Side-chain swaps in a minibinder against CesT

The target was the Tir chaperone family protein CesT from Pseudomonas.

Target sequence: MMDSQAVDTQAFLDAFMTLMQECAMPLFEEARTYAQGAGLEVRLELHGAEKASPGLCLLVNYPDGQLEHGFNSCCITAEPSLQKVLHEDFYSDSNQRRVQRGKLASINQMVLHTRLATFFQTAFGLQPDYIAKQHPTGFW

Starting binder sequence: NIPGAYVLANIAYRLDFLEDYMAEELPGVLSAGDAREIRRRYKDFLVKKYKSHFDIPDSVDFSVFD

The predicted pose of the binder on its target:
């Protein structure tokens, strides 16, 4: 029988991966389509539960900036042993990283749309209209 | 890295967007007082939600949005 901590860690990871597939992935796929339409080079990477840092990363750069020379990233990863979610943005031009730890509840449409909008504005000076049109009902 | 900078930036973005929307798209629809009250209620909502979702240090000062 697994002890209480091992059960809690597995339950957390299962819930995290469900949120990645059902909540985060659709939002990050919209962001990928938006970035491609804006002429950016974009890659969306999903890392499974078996990986050291399970989660989802959106990597974006200008076409002439090549990803190996400087990419911008917007990532959500699990810290299963801490039962935390790590929200991390990286901006290559300023070499700046923004990091915030949260609960599973931090993985929701309001938070992720705000992160993605802020990411595109900070990294590229863009304002994704598709996010503005999808604000939660009653909270413009 | 400044404590809470991520959260403050996210809340600032949403409040700026709301202010711009009310000024640009709803001229003459809302009184200045109504607009201030809507912003205040939305700020309180955002602060409550982010506090419930994230590990925010007690030192973070949300009154910067007042």
């Amino acid at each position: 029988m697994m002890d209480s901590q091992a059960v809690d860690t597995q339950a957390f990871l299962d819930a995290f991966m469900t949120l990645m597939q059902e909540c985060a992935m659709p939002l990050f796929e919209e962001a990928r389509t938006y970035a491609q339409g804006a002429g950016l080079e974009v890659r969306l990477e999903l890392h499974g539960a078996e990986k050291a840092s399970p989660g989802l990363c959106l990597l974006v750069n200008y076409p002439d900036g090549q990803l190996e020379h400087g990419f911008n990233s917007c990532c959500i990863t699990a810290e299963p042993s801490l039962q935390k979610v790590l929200h991390e943005d990286f901006y290559s031009d300023s070499n700046q990283r923004r990091v915030q730890r949260g609960k599973l509840a931090s993985i929701n449409q309001m938070v992720l749309h705000t992160r993605l909008a802020t990411f595109f504005q900070t990294a590229f000076g863009l304002q994704p209209d598709y996010i503005a049109k999808q604000h939660p009902t009653g909270f413009w | 890295n400044i404590p809470g900078a991520y959260v403050l930036a996210n809340i600032a973005y949403r409040l700026d967007f709301l202010e711009d929307y009310m000024a640009e798209e709803l001229p003459g629809v809302l009184s200045a007082g109504d607009a201030r009250e809507i912003r205040r209620r939305y700020k309180d909502f955002l602060v409550k939600k982010y506090k419930s979702h994230f590990d925010i240090p007690d030192s973070v000062d949300f009154s910067v949005f007042d």

All structures and outcomes here came from computational prediction, and none was measured in an assay.

With Y6P in place, predicted binding fell sharply. In the binder's first helix, Y6 had rested against target H87, Q100 and R115 and hydrogen-bonded to R115. The proline variant could not be placed reliably on the target. Proline has neither the reach of tyrosine nor a backbone NH, so lost packing, a disturbed helix or both may have been responsible.

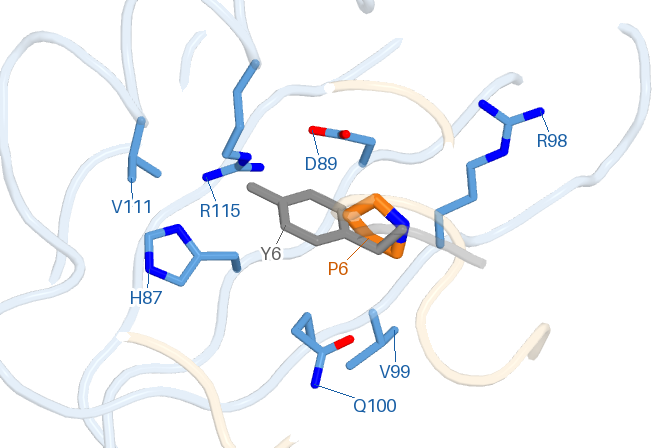
Y6P near target H87, Q100 and R115, with the old side chain in gray, the new one in orange and target residues in blue. Dashes in these pictures mark polar contacts in a single prediction; the text goes by what most predictions agree on, which may be fewer bonds.

Predicted affinity for the F45Y+L46Q variant went down steeply. In the binder's second helix, F45 had lain against target F139, while L46 grazed target M110. No dependable complex emerged. Both swaps brought polar groups to nonpolar contacts, a plausible cost that could not be assigned to either alone.

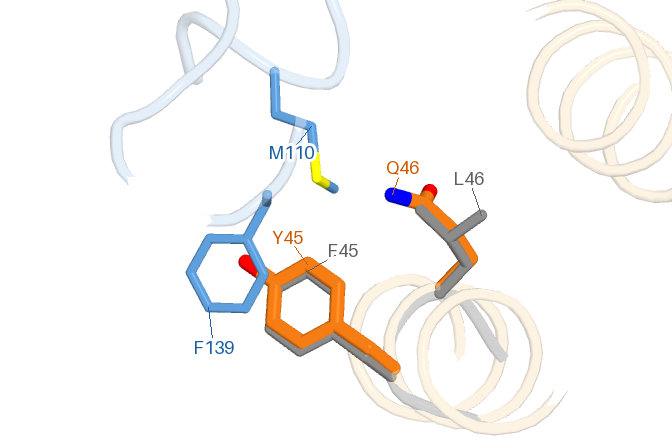
F45Y+L46Q near target M110 and F139, with the variant laid onto the earlier design's pose.

F17R+F45Y strongly disfavored binding in the prediction, which again gave no trustworthy placement. F17, in the first helix, had covered target A132, and a charged arginine was probably a poor partner for that methyl group. F45Y, shared with the previous variant, was also suspect, though it was never tested alone.

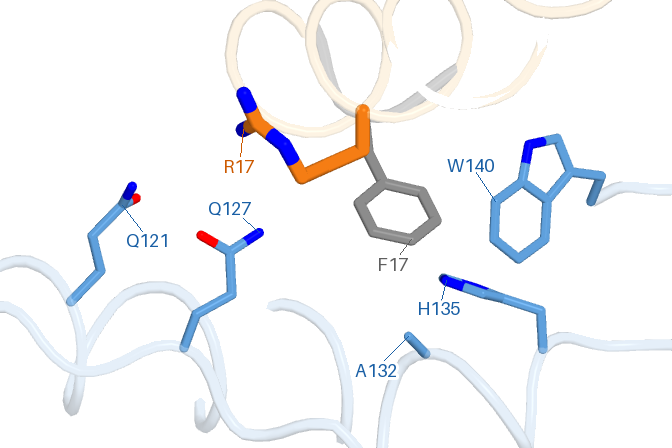
F17R near target Q121, A132 and H135, with the variant laid onto the earlier design's pose.

With Y6R, the modelled hold on the target loosened greatly, and the binder's position became uncertain. Arginine can reach as far as tyrosine, but it would have brought a positive charge close to target R115 and R98. The site appeared to need nonpolar bulk as well as length.

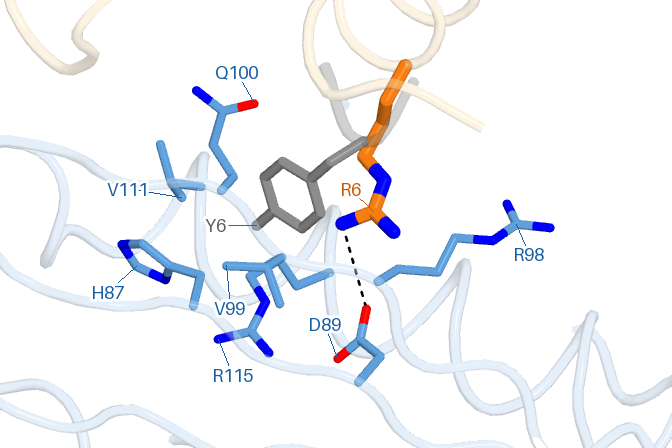
Y6R among target H87, R98, Q100 and R115.

Once N1D was made, the binder was expected to grip about as tightly as the parent sequence, still the starting design. The terminal N1 had only brushed target R97 and V99, and aspartate made no lasting contact. Its charge found no steady partner despite the nearby arginine, and the swap was not kept.

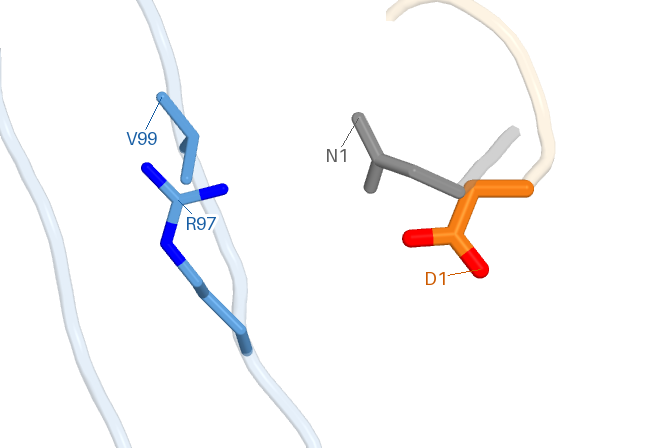
N1D near target R97 and V99.

With D20R+H53L in place, predicted binding rose substantially, and this variant became the parent sequence. In the first helix, D20 had made no steady contact, and R20 only skimmed target Q127. In the second, L53 preserved the histidine's backbone hydrogen bond to target K103 and its contact with A105 and S106, but gave up a hydrogen bond to N108. Elsewhere, binder Y42 met target W140, and the backbone of binder S52 bonded to K103. Leucine may have suited the small A105 and S106 side chains better than a polar ring, although this pair of swaps could not establish that.

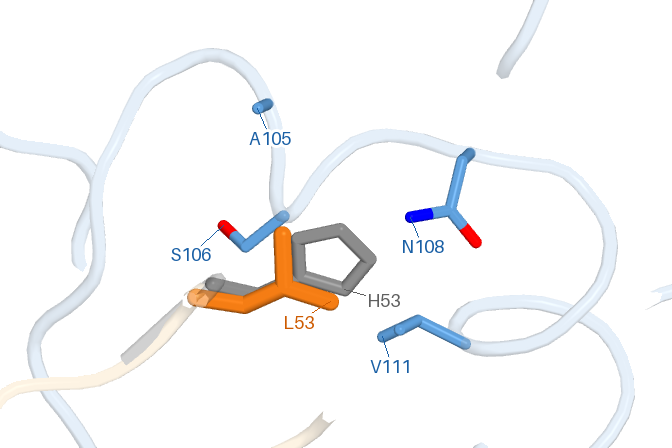
H53L beside target A105, S106, N108 and V111.

Predicted affinity for the F17M+L53H variant dropped far below that of the new parent sequence. M17 still touched target A132, H53 recovered its hydrogen bond to N108, and binder R14 gained contact with target H135. These additions did not explain the decline. A preference for leucine at 53 would fit, but so would a cost for replacing the rigid ring at 17 with a flexible chain.

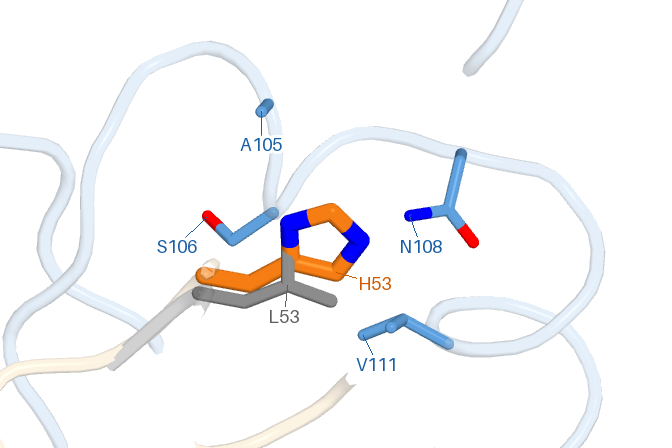
L53H beside target A105, S106, N108 and V111.

R20P+F54W weighed heavily against predicted binding and left no credible docked arrangement. R20 had made little contact, but proline could have distorted its helix. F54, in the loop after the second helix, had nestled among target H87, Q100, S106 and V111, where the larger tryptophan might not fit. Either swap could have accounted for the result.

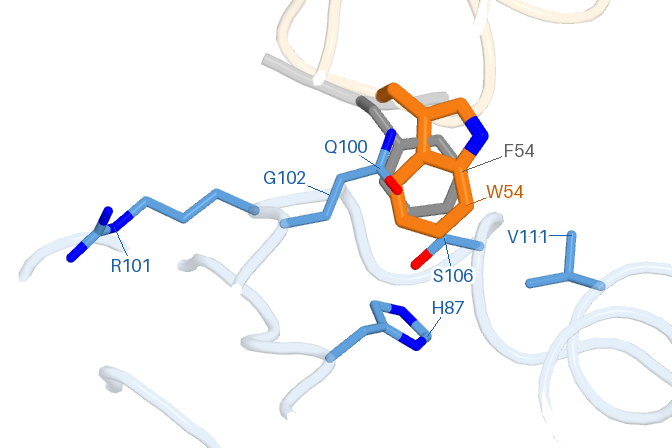
F54W among target H87, Q100, S106 and V111.

With A5Y+L53Y, the computed hold on the target was essentially unchanged. In the first helix, Y5 reached target R98 where alanine had made no steady contact. Y53 retained the leucine's contacts and extended to N108 and V111. Binder Y50 also gained V111, while Y42 lost target W140. The wider contact brought no net benefit, and neither swap was carried forward.

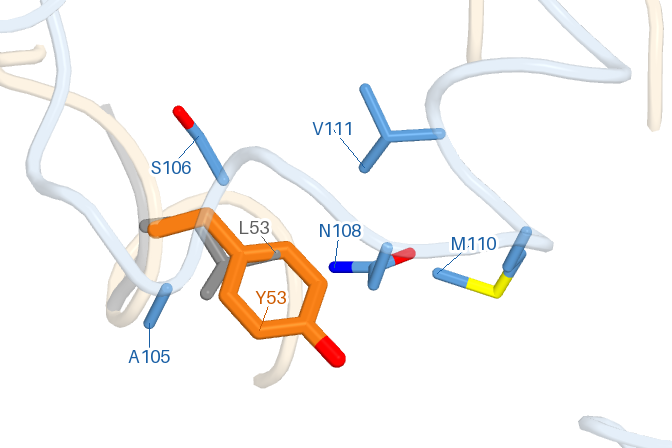
L53Y beside target A105, S106, N108, M110 and V111.

Once Y6F was made, the binder was predicted to grip more tightly, and the swap entered the parent sequence. Phenylalanine met the same target residues as tyrosine, H87, Q100 and R115, while binder R14 lost a hydrogen bond to the backbone of target M110. The contacts alone did not account for the gain. However, the bond from Y6 to R115 was already absent in the preceding parent sequence, so removing the hydroxyl may have spared the cost of burying an unpaired polar group.

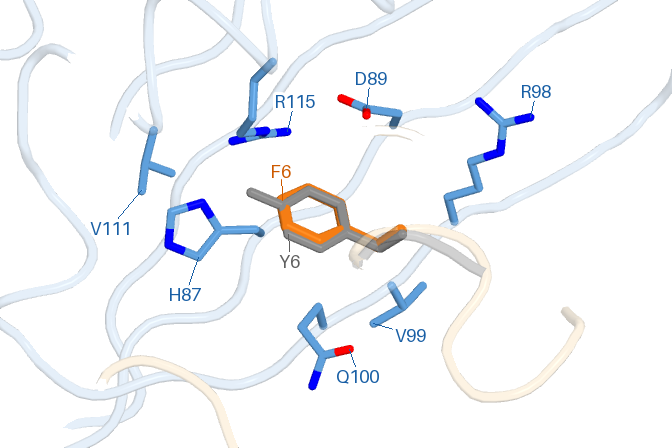
Y6F among target H87, Q100 and R115.

With R20D in place, predicted binding stayed level, and the parent sequence kept its arginine. Returning to aspartate removed only a glancing contact with target Q127. That a charge reversal mattered so little suggested that H53L had supplied most of the earlier gain from D20R+H53L.

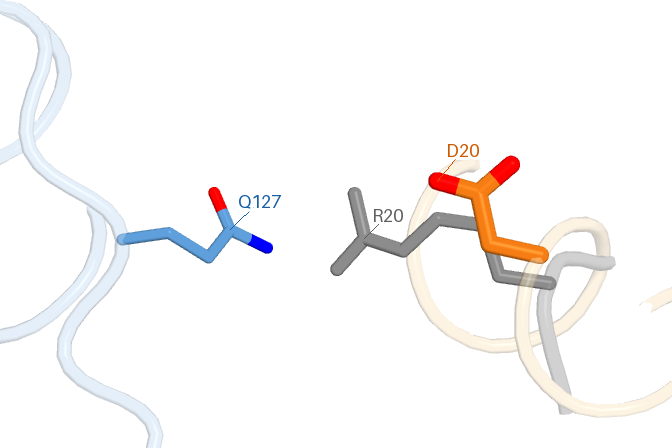
R20D near target Q127.

Predicted affinity for the Y42M variant stayed about the same. In the second helix, Y42 had leaned on target W140, whereas methionine lay against the neighboring F139, and binder R20 formed a hydrogen bond to target Q127. One contact with an aromatic ring seemed to substitute for another, and the swap was not adopted.

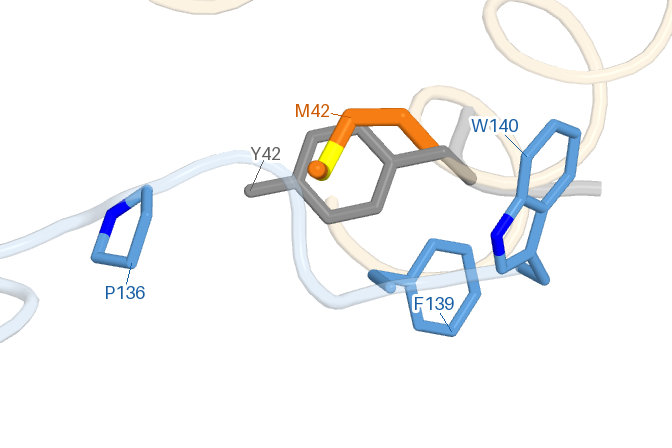
Y42M near target P136, F139 and W140.

R41Q had a neutral influence on modelled binding and was also left out. Neither arginine nor glutamine at this position in the second helix touched the target consistently, so removing the charge presumably disturbed little at the interface.

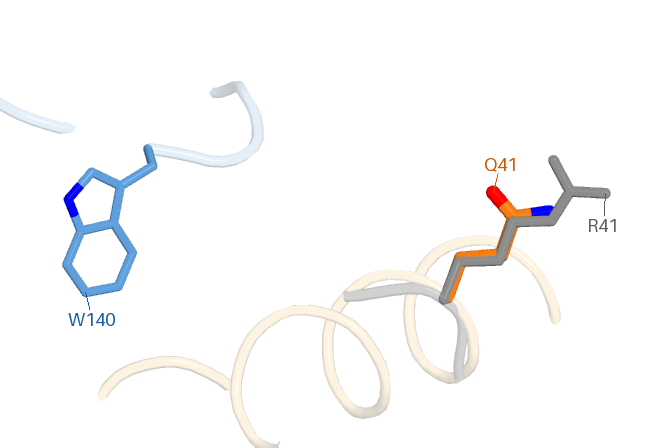
R41Q with target W140.

With Y13E+F54L, the predicted hold on the target loosened markedly. In the first helix, Y13 had covered target A117, but glutamate found no steady partner. L54 retained Q100 and lost H87, S106 and V111. The binder shifted, with F6 leaving target H87 for V111, T114 and T118, V7 parting from Q100, and R14 losing its hydrogen bond to T114. The two rings had probably helped fix the binder's orientation, though their shares could not be separated.

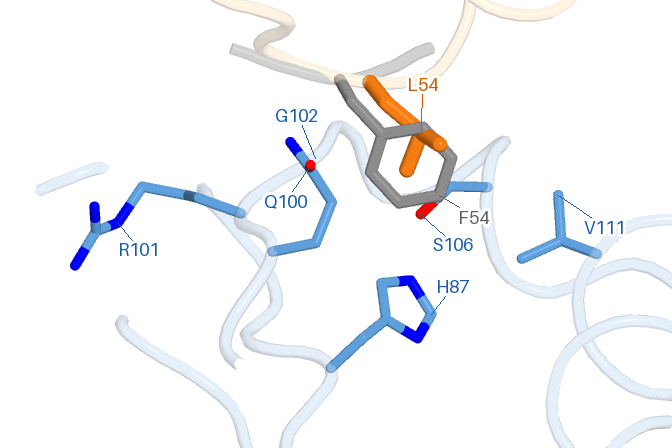
F54L among target H87, Q100, S106 and V111.

Once A9P was made, the binder was expected to grip about as tightly as before. Like alanine, proline made only faint contact with target R98 and T118. The backbone of binder A5 gained a hydrogen bond to R98, and R14 settled against target T114. Proline usually strains a helix, and the contacts did not explain its tolerance here. The parent sequence retained A9.

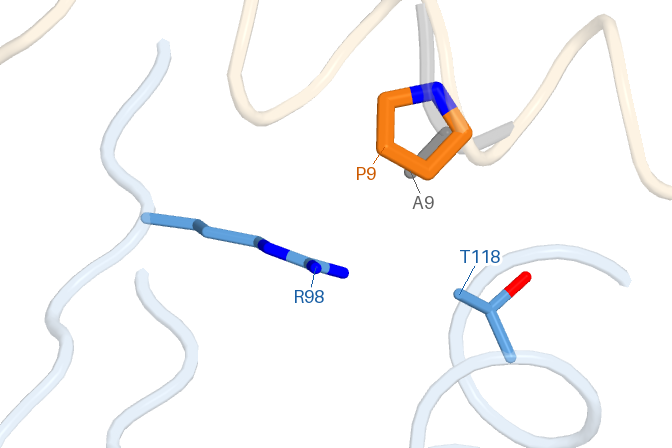
A9P near target R98 and T118.

With F54S in place, predicted binding fell a long way, and no convincing complex was obtained. The small, polar serine could hardly fill the space among target H87, Q100, S106 and V111. This single swap isolated the importance of F54, and the paired leucine and tryptophan variants were consistent with a site fitted to a phenyl ring.

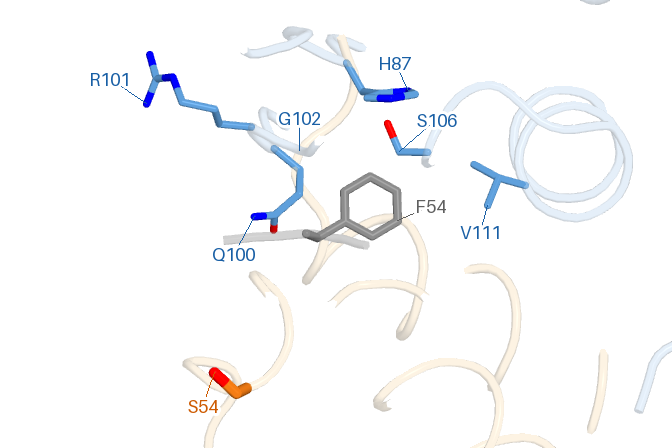
F54S among target H87, Q100, S106 and V111, with the variant laid onto the earlier design's pose.

Predicted affinity for the N1I variant hardly moved, and the swap was not kept. In the current parent sequence, N1 lay against target V99 and hydrogen-bonded to its backbone. Isoleucine gave this up for a light touch on R97, while binder A9 gained contact with target R98. As with aspartate, the terminal side chain appeared to matter little.

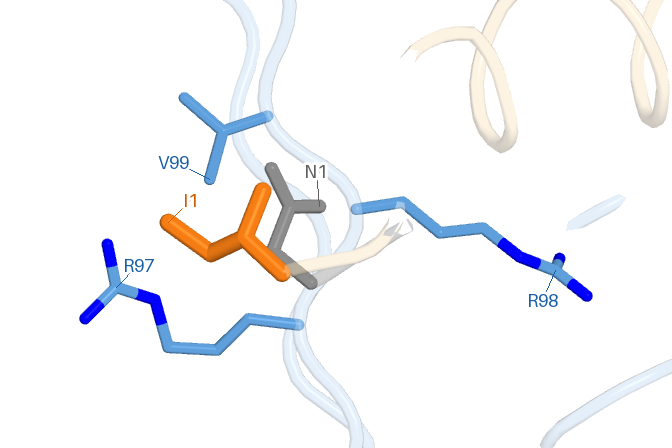
N1I near target R97, R98 and V99.

F6M+Y13W favored binding in the prediction, and both swaps were carried forward. M6 kept the phenylalanine's contacts with target H87, Q100 and R115 and also reached E88, D89 and R98. W13 still covered target A117 and added a hydrogen bond to Q121. Binder N10 gained contact with target R115 and a hydrogen bond to T118, while Y42 met T137. Flexible methionine may have followed the surface more closely, and tryptophan offered a broad ring with an NH donor, but neither swap was tested alone.

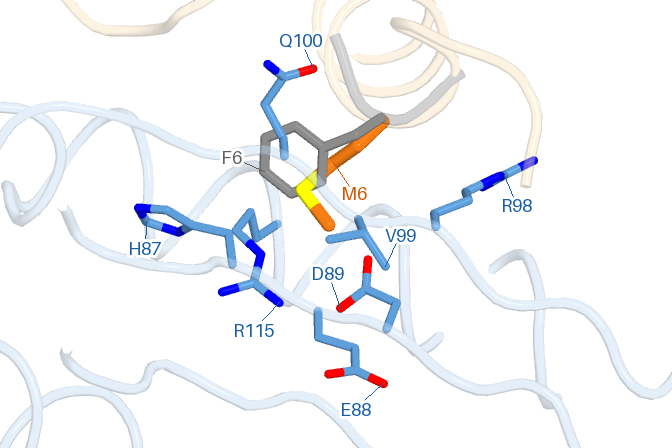
F6M among target H87, E88, D89, R98, Q100 and R115.

That variant was the best design overall. It differed from the start by Y6M+Y13W+D20R+H53L and was predicted to bind far better, with a confidently modelled interface.

Final binder sequence: NIPGAMVLANIAWRLDFLERYMAEELPGVLSAGDAREIRRRYKDFLVKKYKSLFDIPDSVDFSVFD

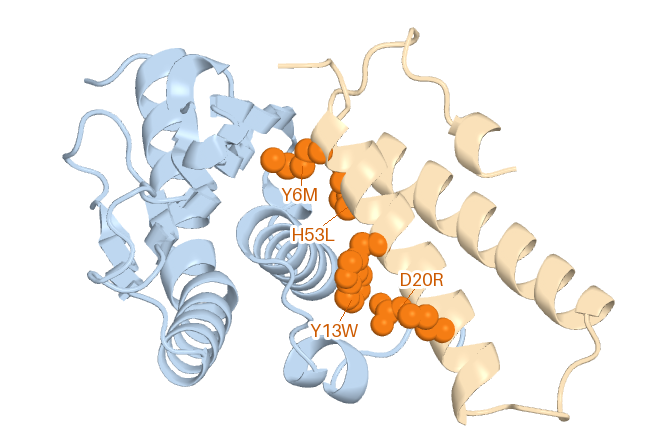
The final complex, with the target in pale blue, the binder in pale orange and the side chains that differ from the start as orange spheres.

The predictions favored a binder with sizeable nonpolar side chains at positions 6 and 54, both meeting target H87 and Q100. Position 6 did well with phenylalanine, or with methionine alongside W13, and poorly with proline or arginine. Position 54 favored phenylalanine, with serine clearly disfavored and leucine and tryptophan both appearing in much weaker pairs. Position 53 favored leucine over histidine against target A105 and S106, while tyrosine was tolerated together with A5Y. The best designs had an aromatic ring at 13 over target A117 and retained F17, F45 and L46, although the evidence for these came only from paired swaps.

Polar contacts in the final model included hydrogen bonds from binder N10 and R14 to target T118 and T114, backbone bonds from S52 and L53 to target K103, and a salt bridge from D55 to target K84, none probed by removing it alone. Positions 1, 9, 20, 41 and 42 accepted the single swaps tried with little predicted effect. Overall, the predictions favored well-fitted nonpolar packing at the central positions and disfavored charged or undersized side chains there, while an extra hydrogen bond or a wider contact did not by itself signal an improvement.